# A nanobody against a DUF2703 domain protein

The target was a DUF2703 domain-containing protein from a Chloroflexota bacterium, possibly one domain of a longer chain. Its binding site spanned a helix and neighbouring loops and strands, with charged side chains bordering a largely nonpolar patch.

Target sequence: MPKIEFLYFADCPSHDRALALLRQALTEEGLNPAAVTIIEIKTEAEAEEYQFYGSPTIRVNGLDIAPLPPDISEPGLSCRGYQKADGRISPLPPLELMVQALRKANAVQ

Starting nanobody sequence: EVQLVESGGGLVQAGGSLRLSCAASGFTIEDYDFTWYRQAPGKEREWVAAIDFDDGIDYADSVKGRFTISRDNSKNTVYLQMNSLKPEDTAVYYCNVMIQVPGGRFTSYWGQGTQVTVSS

Predicted structure:
Amino acid sequence: MPKIEFLYFADCPSHDRALALLRQALTEEGLNPAAVTIIEIKTEAEAEEYQFYGSPTIRVNGLDIAPLPPDISEPGLSCRGYQKADGRISPLPPLELMVQALRKANAVQ
Amino acid sequence: EVQLVESGGGLVQAGGSLRLSCAASGFTIEDYDFTWYRQAPGKEREWVAAIDFDDGIDYADSVKGRFTISRDNSKNTVYLQMNSLKPEDTAVYYCNVMIQVPGGRFTSYWGQGTQVTVSS
Repeated sequence: MPKIEFLYFADCPSHDRALALLRQALTEEGLNPAAVTIIEIKTEAEAEEYQFYGSPTIRVNGLDIAPLPPDISEPGLSCRGYQKADGRISPLPPLELMVQALRKANAVQ
Repeated sequence: EVQLVESGGGLVQAGGSLRLSCAASGFTIEDYDFTWYRQAPGKEREWVAAIDFDDGIDYADSVKGRFTISRDNSKNTVYLQMNSLKPEDTAVYYCNVMIQVPGGRFTSYWGQGTQVTVSS
């Protein structure tokens, strides 16, 4: 079972849908959907401590499911975007990205 | 100025229907993600239905099959059709839009909400 972390900032509303999608991805991959460590980031100091570059952030075995763009400079309390296959940016992490990260973790183990 | 105004709420008997509208101004809706949320007294706000800029649609389990989200770009309005209403659907309903800002990030905007009351 890979280590799954879901980090969020409450003021960014997409985290509810994102967590539901993550649990769906876990179920599809035959993993326990309840085995998610959920961490609310409430302050800029916590964002720095956890290296939180925006909500939501999903880590599988400590690795972010999406690499940070080169222009992101600092951790912070912000609403993060994710690039979709068509090149557009969505506030919601794509299910495909979650599934790919979980499959990579399973293949290594 | 980005503004969202919800309307269409009211008092309805269980089993009834309402259609909520979220009228947008200050931007055109077709390239943005919209989500309906609701908040009942003493509860946290919860998401209900979402329509993404590419017309991807998603619903919370509690409303699947009863609620339908849609949009009409010519009226710059997002809708929530609510059928087979139950007392537990009683809440203030809010629409939300996520608008991209520099650095691959988003800002969210909320309407002021519309009350839906479902009597048993």

Both chains were numbered sequentially, without an antibody numbering scheme. All structures and binding effects were model predictions, and experiments might show otherwise.

At the outset, the nanobody's CDR3 loop lay along target residues C79 to G81 and I89 to P91. Acidic residues in CDR1 and CDR2 faced target R17, K84 and R88, while framework aromatics covered the helix around target P13. Each round introduced several mutations into the best design so far.

## The CDR3 backbone and its neighbours

Round 1 combined N96G, G104K and F106M, and predicted affinity went down. In CDR3, G104 and F106 had formed backbone hydrogen bonds with target G81 and C79, respectively. Both bonds disappeared, although M106 still lay against target I89 and P91. Position 96 gave up only a faint contact, so the loosened backbone pairing was a plausible cause.

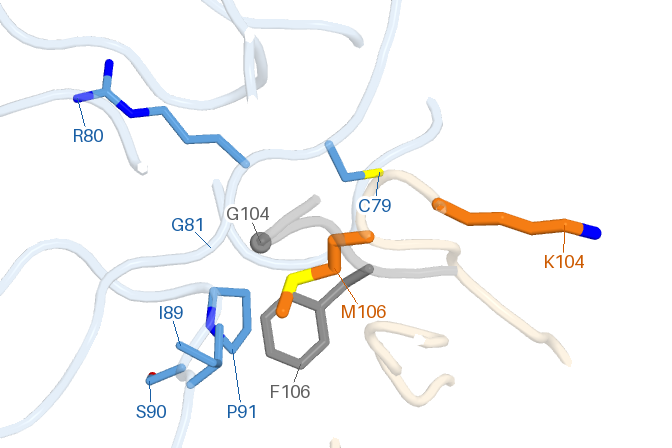
F106M and G104K near target C79, G81, I89 and P91, with old side chains gray, new ones orange and target residues blue. Only one of the repeated predictions is pictured each time, with dashes for its possible hydrogen bonds; the text goes by what most predictions agree on, which may be fewer bonds.

In round 2, the variant carrying F53Y, G103E, F106L and S108G was predicted to bind about as well as the starting design. L106 preserved the backbone bond to target C79 and most of the ring's packing. The hydroxyl-bearing Y53 bonded to target D86, and E103 to target D71 and S73, while G108 lost touch with target P13. Gains and losses may have cancelled.

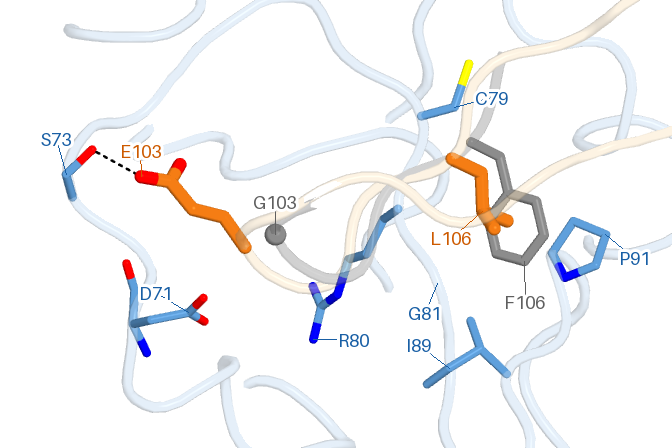
F106L and G103E with target D71, S73, C79, I89 and P91.

## CDR2 and the basic side chains

The complex formed with D52N, F53W and G104K in round 3 was modelled as less tight than the starting one. Neutralizing D52 in CDR2 removed its salt bridge to target R17. W53 touched only target R88, where phenylalanine had also reached K84 and S90. K104 kept its backbone bond this time and added contacts with target P69, Q83 and I89, apparently without compensating.

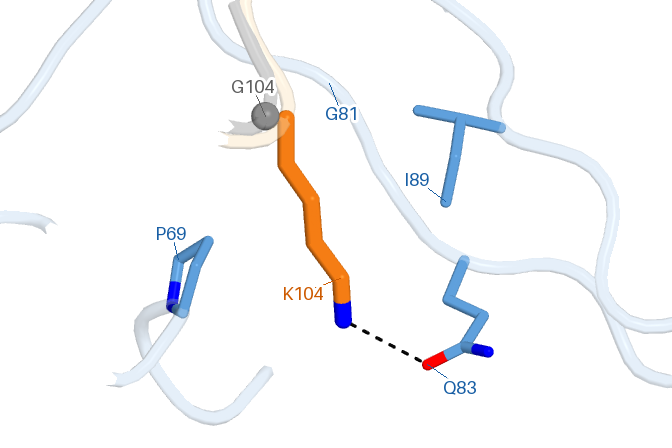
G104K beside target P69, G81, Q83 and I89.

Round 4 evaluated D54S with R105G, and the result was a looser predicted binder. Serine could not replace the salt bridge from D54 to target K84, and the bridge from D52 to target R17 also vanished. In CDR3, glycine gave up the arginine's contact with target S78 and may have made the loop more flexible.

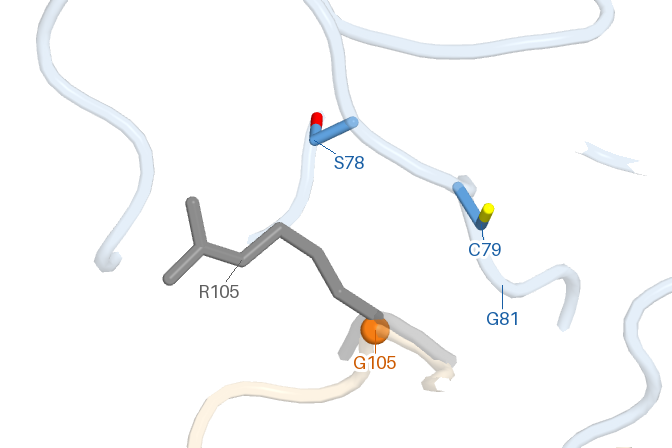
R105G near target S78, C79 and G81.

Predicted affinity for the D54S, D58E and F106M variant of round 5 stayed about the same. The same salt bridges were lost as in round 4, but E58 maintained its own to target R17, and binder T35 gained a hydrogen bond there. M106 retained the backbone bond to target C79. Neither D54S nor F106M, then, necessarily brought a net penalty.

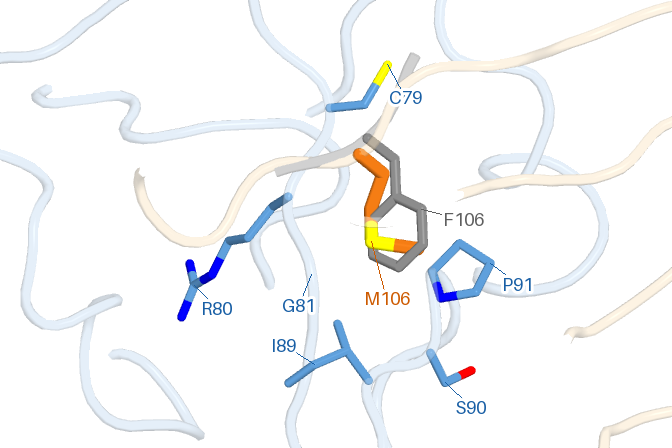
F106M against target C79, G81, I89 and P91.

With D58L, Q100L and G103R, the round 6 variant was an equally effective binder in the predictions. L58 traded a salt bridge for packing against target R17 and L21, and binder D33 took over from D52 in pairing with that arginine. Contacts at CDR3 positions 100 and 103 hardly changed. Position 58 seemed not to need a charge, and the starting design remained the best so far.

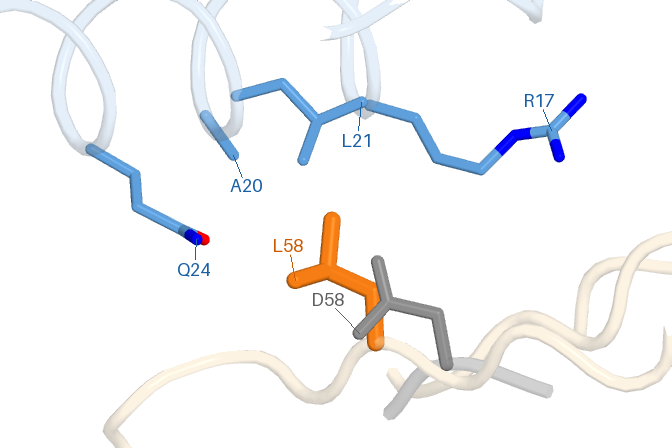
D58L beside target R17, A20, L21 and Q24.

## The surface around target I89 to P91

In round 7, the complex with D33E, F53Q and F106V was predicted to be tighter, and all three mutations were carried forward. The longer E33 in CDR1 reached target S90 with a hydrogen bond. Q53 replaced a nonpolar ring with an amide that bonded to target K84 and the backbone of I89. V106 lost the ring's broad packing but kept the backbone bond to target C79. The new polar contacts may have outweighed that loss.

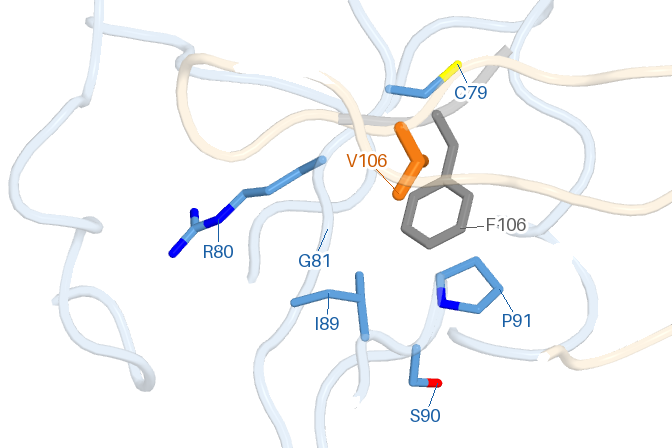
F106V with target C79, G81, I89, S90 and P91.

Round 8 tested D58M, G104H and V106F, giving a binder expected to be about as tight as the round 7 design, which was retained. M58 lay against target R17 and L21, H104 reached target P69 and I89, and F106 again covered target I89 to P91. However, binder D31 and Q53 both lost contact with target R88, perhaps offsetting the added packing.

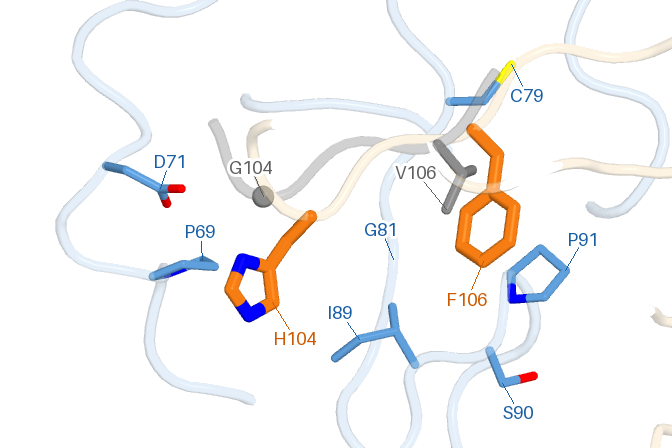
V106F and G104H with target P69, C79, G81, I89 and P91.

For P102I, G104R and R105L in round 9, predicted affinity fell. Position 102 remained peripheral. R104 kept the backbone bond to target G81 and added a hydrogen bond to Q83, while L105 only grazed target S78, against which arginine had rested. As in round 3, extra contacts from a basic residue at 104 came with no overall benefit.

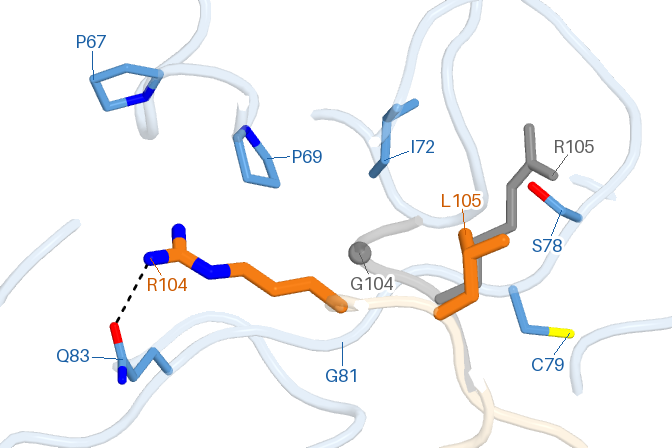
G104R and R105L near target P69, S78, G81 and Q83.

The Q53D and V106F variant of round 10 was a weaker predicted binder than the best design so far. D53 exchanged the amide's hydrogen bonds for salt bridges to target K84 and R88, and F106 regained its packing. Meanwhile binder D31 lost its bridge to target R88, and G103 its backbone bond to target D71. D53 may have largely displaced an existing charge pair.

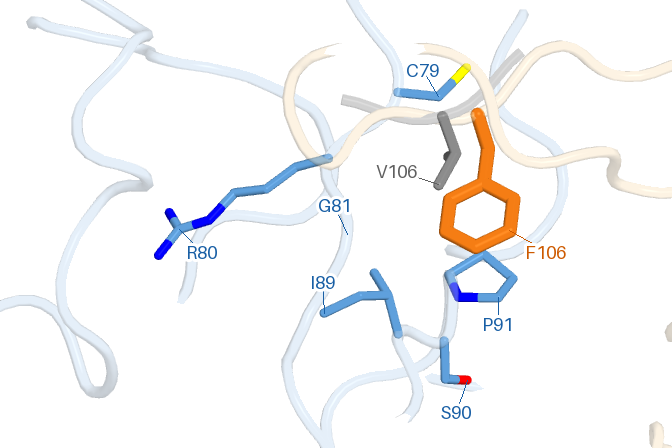
V106F over target C79, G81, I89, S90 and P91.

## The helix and the adjoining loops

Round 11 brought together E33D, D58M, V106F and S108A, and the modelled complex was tighter than that of round 7. The restored D33 formed a salt bridge with target R17, while M58 packed against R17 and L21 where aspartate had by then made little contact. F106 covered the nonpolar patch, and A108 met target P13 with a methyl group suited to a proline ring. D58M and V106F had also appeared in round 8, so the combination seemed to matter. This became the best design so far, differing from the start by F53Q, D58M and S108A.

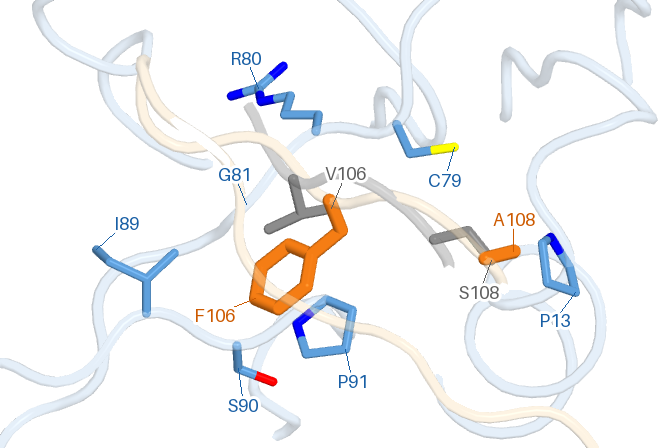
V106F and S108A with target P13, C79, I89 and P91.

In round 12, D33S, G104Y and F106L gave a binder predicted to be about as tight as the round 11 design and were not adopted. S33 kept contact with target P91 but lost the bridge to R17. Y104 added packing against target P69 and I89 and a hydrogen bond to Q83, possibly making up the difference. L106 again preserved most of phenylalanine's contacts.

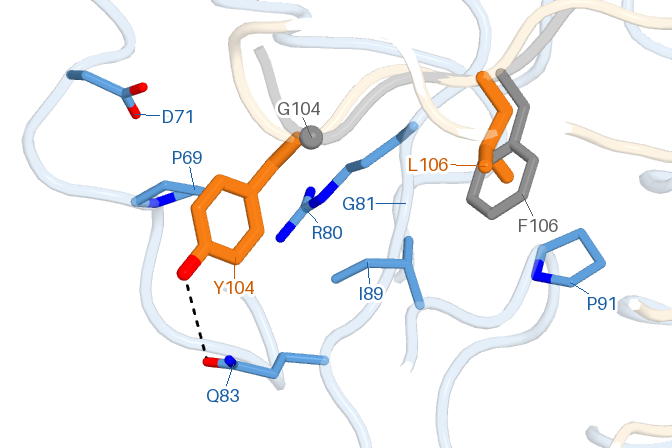
F106L and G104Y with target P69, G81, Q83, I89 and P91.

Predicted affinity dropped in round 13, which paired D55G with Q100F. Position 55 in CDR2 had no lasting contact with the target before or after, and F100 rested on target I89 as glutamine had. The contacts did not explain the decline.

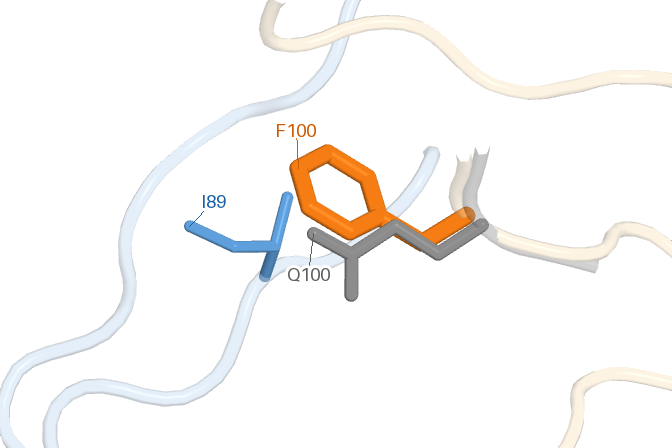
Q100F next to target I89.

The round 14 variant, with D33Y, M98L, G103M and F106W, was predicted to be a far weaker binder. It could not be placed reliably on the target, so its contacts were unknown. D33, M98 and F106 had all converged on target P91. Larger rings and a branched side chain might have crowded that area, and tyrosine removed the charge that had paired with target R17.

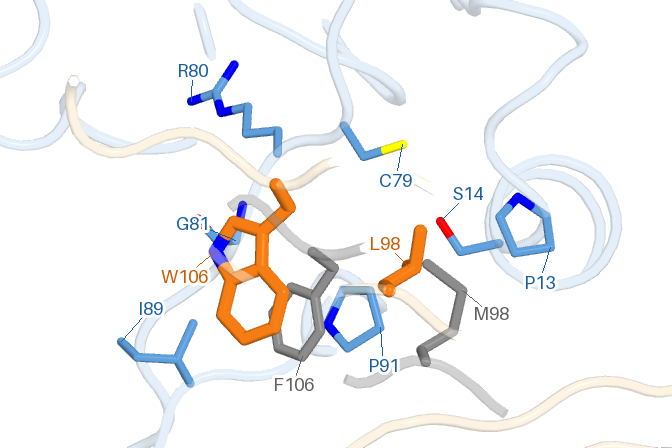
F106W and M98L with target P13, C79, I89 and P91.

## The charged border and the CDR3 flank

With Y32N and Q53D in round 15, the complex was computed to be tighter than that of round 11, and both mutations were kept. Position 32 in CDR1 made no persistent target contact in either form. D53 bridged target K84 and R88, while binder M98 gained contact with target C79 and R105 bonded to target S78. Unlike in round 10, binder D31 had already lost its packing against target R88, so D53 may have had less competition there. An indirect contribution from N32 was also possible.

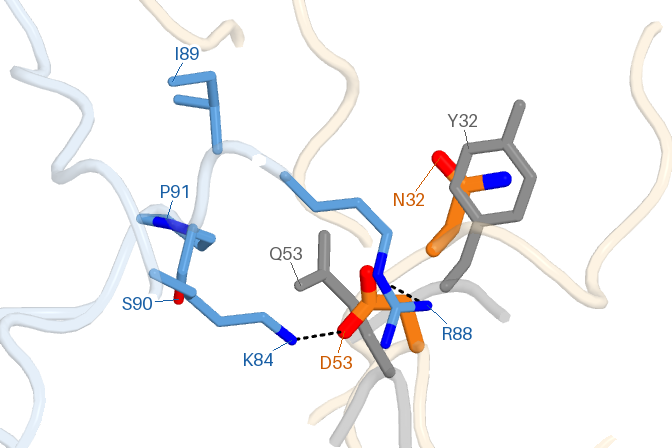
Q53D and Y32N with target K84, R88, I89, S90 and P91.

Round 16 assessed M58L, Q100L, G104R and R105L, which yielded a looser predicted binder than the round 15 design. L58 and L100 kept their predecessors' partners, and R104 added contact with target I89. L105 lost arginine's packing against target I72 and its hydrogen bond to S78. The result echoed round 9, although the shared mutations at 104 and 105 were never separated.

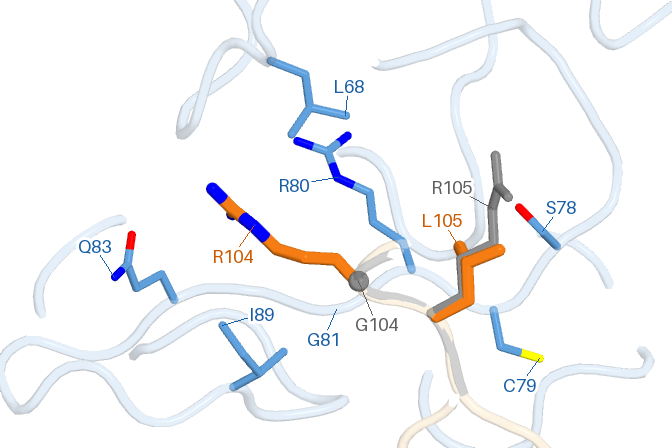
G104R and R105L beside target S78, G81, Q83 and I89.

For D33E, T35N and A108I in round 17, predicted affinity fell sharply. Target R17 lost its salt bridge from position 33 and its hydrogen bond from position 35, though binder D52 paired with it again. I108 touched target P13 and C79, but framework W110 lost contact with P13, suggesting that the bulkier residue had displaced it. E33 had been tolerated in round 7, so it was unlikely to be the whole explanation.

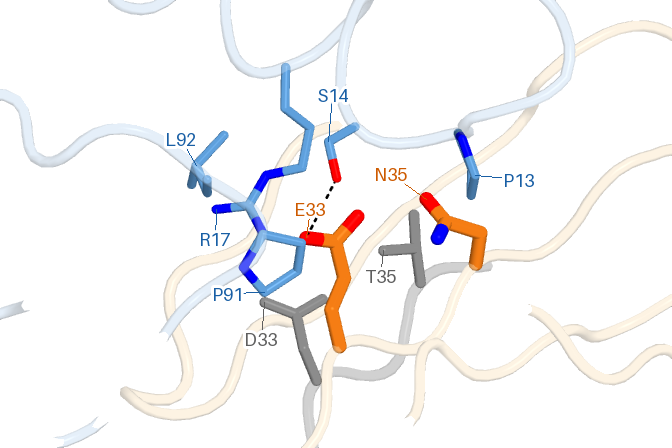
D33E and T35N near target P13, R17 and P91.

In round 18, the variant with G103L, F106R and A108L was expected to bind far more weakly, and no dependable bound arrangement emerged. Position 103 had been peripheral and had accepted large residues before. More plausibly, R106 put a charge onto the nonpolar patch at target I89 and P91, or L108 crowded target P13.

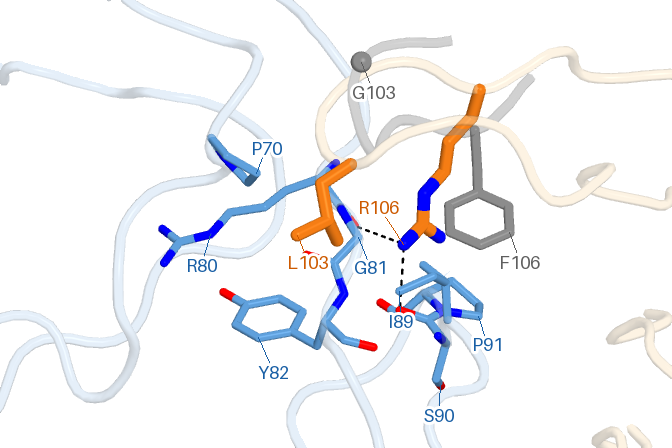
F106R and G103L with target G81, I89, S90 and P91.

## What the target favored

The best design overall came from round 15 and carried Y32N, F53D, D58M and S108A. Its interface was modelled with confidence, and its predicted binding was far stronger than that of the starting nanobody.

Final sequence: EVQLVESGGGLVQAGGSLRLSCAASGFTIEDNDFTWYRQAPGKEREWVAAIDDDDGIMYADSVKGRFTISRDNSKNTVYLQMNSLKPEDTAVYYCNVMIQVPGGRFTAYWGQGTQVTVSS

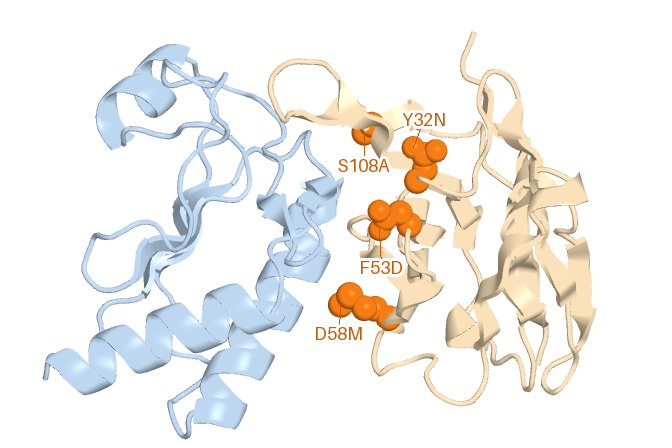
The final complex, with the target pale blue, the binder pale orange and side chains that differ from the start as orange spheres.

The predictions favored a CDR3 whose backbone at 104 and 106 paired with target G81 and C79, with an uncharged, hydrophobic side chain at 106. Phenylalanine covered that patch broadly, though leucine, methionine and valine could be accommodated. Target P13 was best enclosed by binder Y37, M98, W110 and a small residue such as alanine at 108.

Around this core, target R17 suited an acid at 33 and a hydroxyl at 35, with methionine at 58 reaching across to target L21. Target K84 and R88 favored a polar or acidic residue at 53, supported by D54, although the benefit of D53 depended on the rest of the design.

The predictions argued against basic residues at 104, replacing R105, large aliphatic residues at 108, and tryptophan or arginine at 106. Every variant with one of these fared worse, but always alongside other mutations, so none was shown to be harmful alone.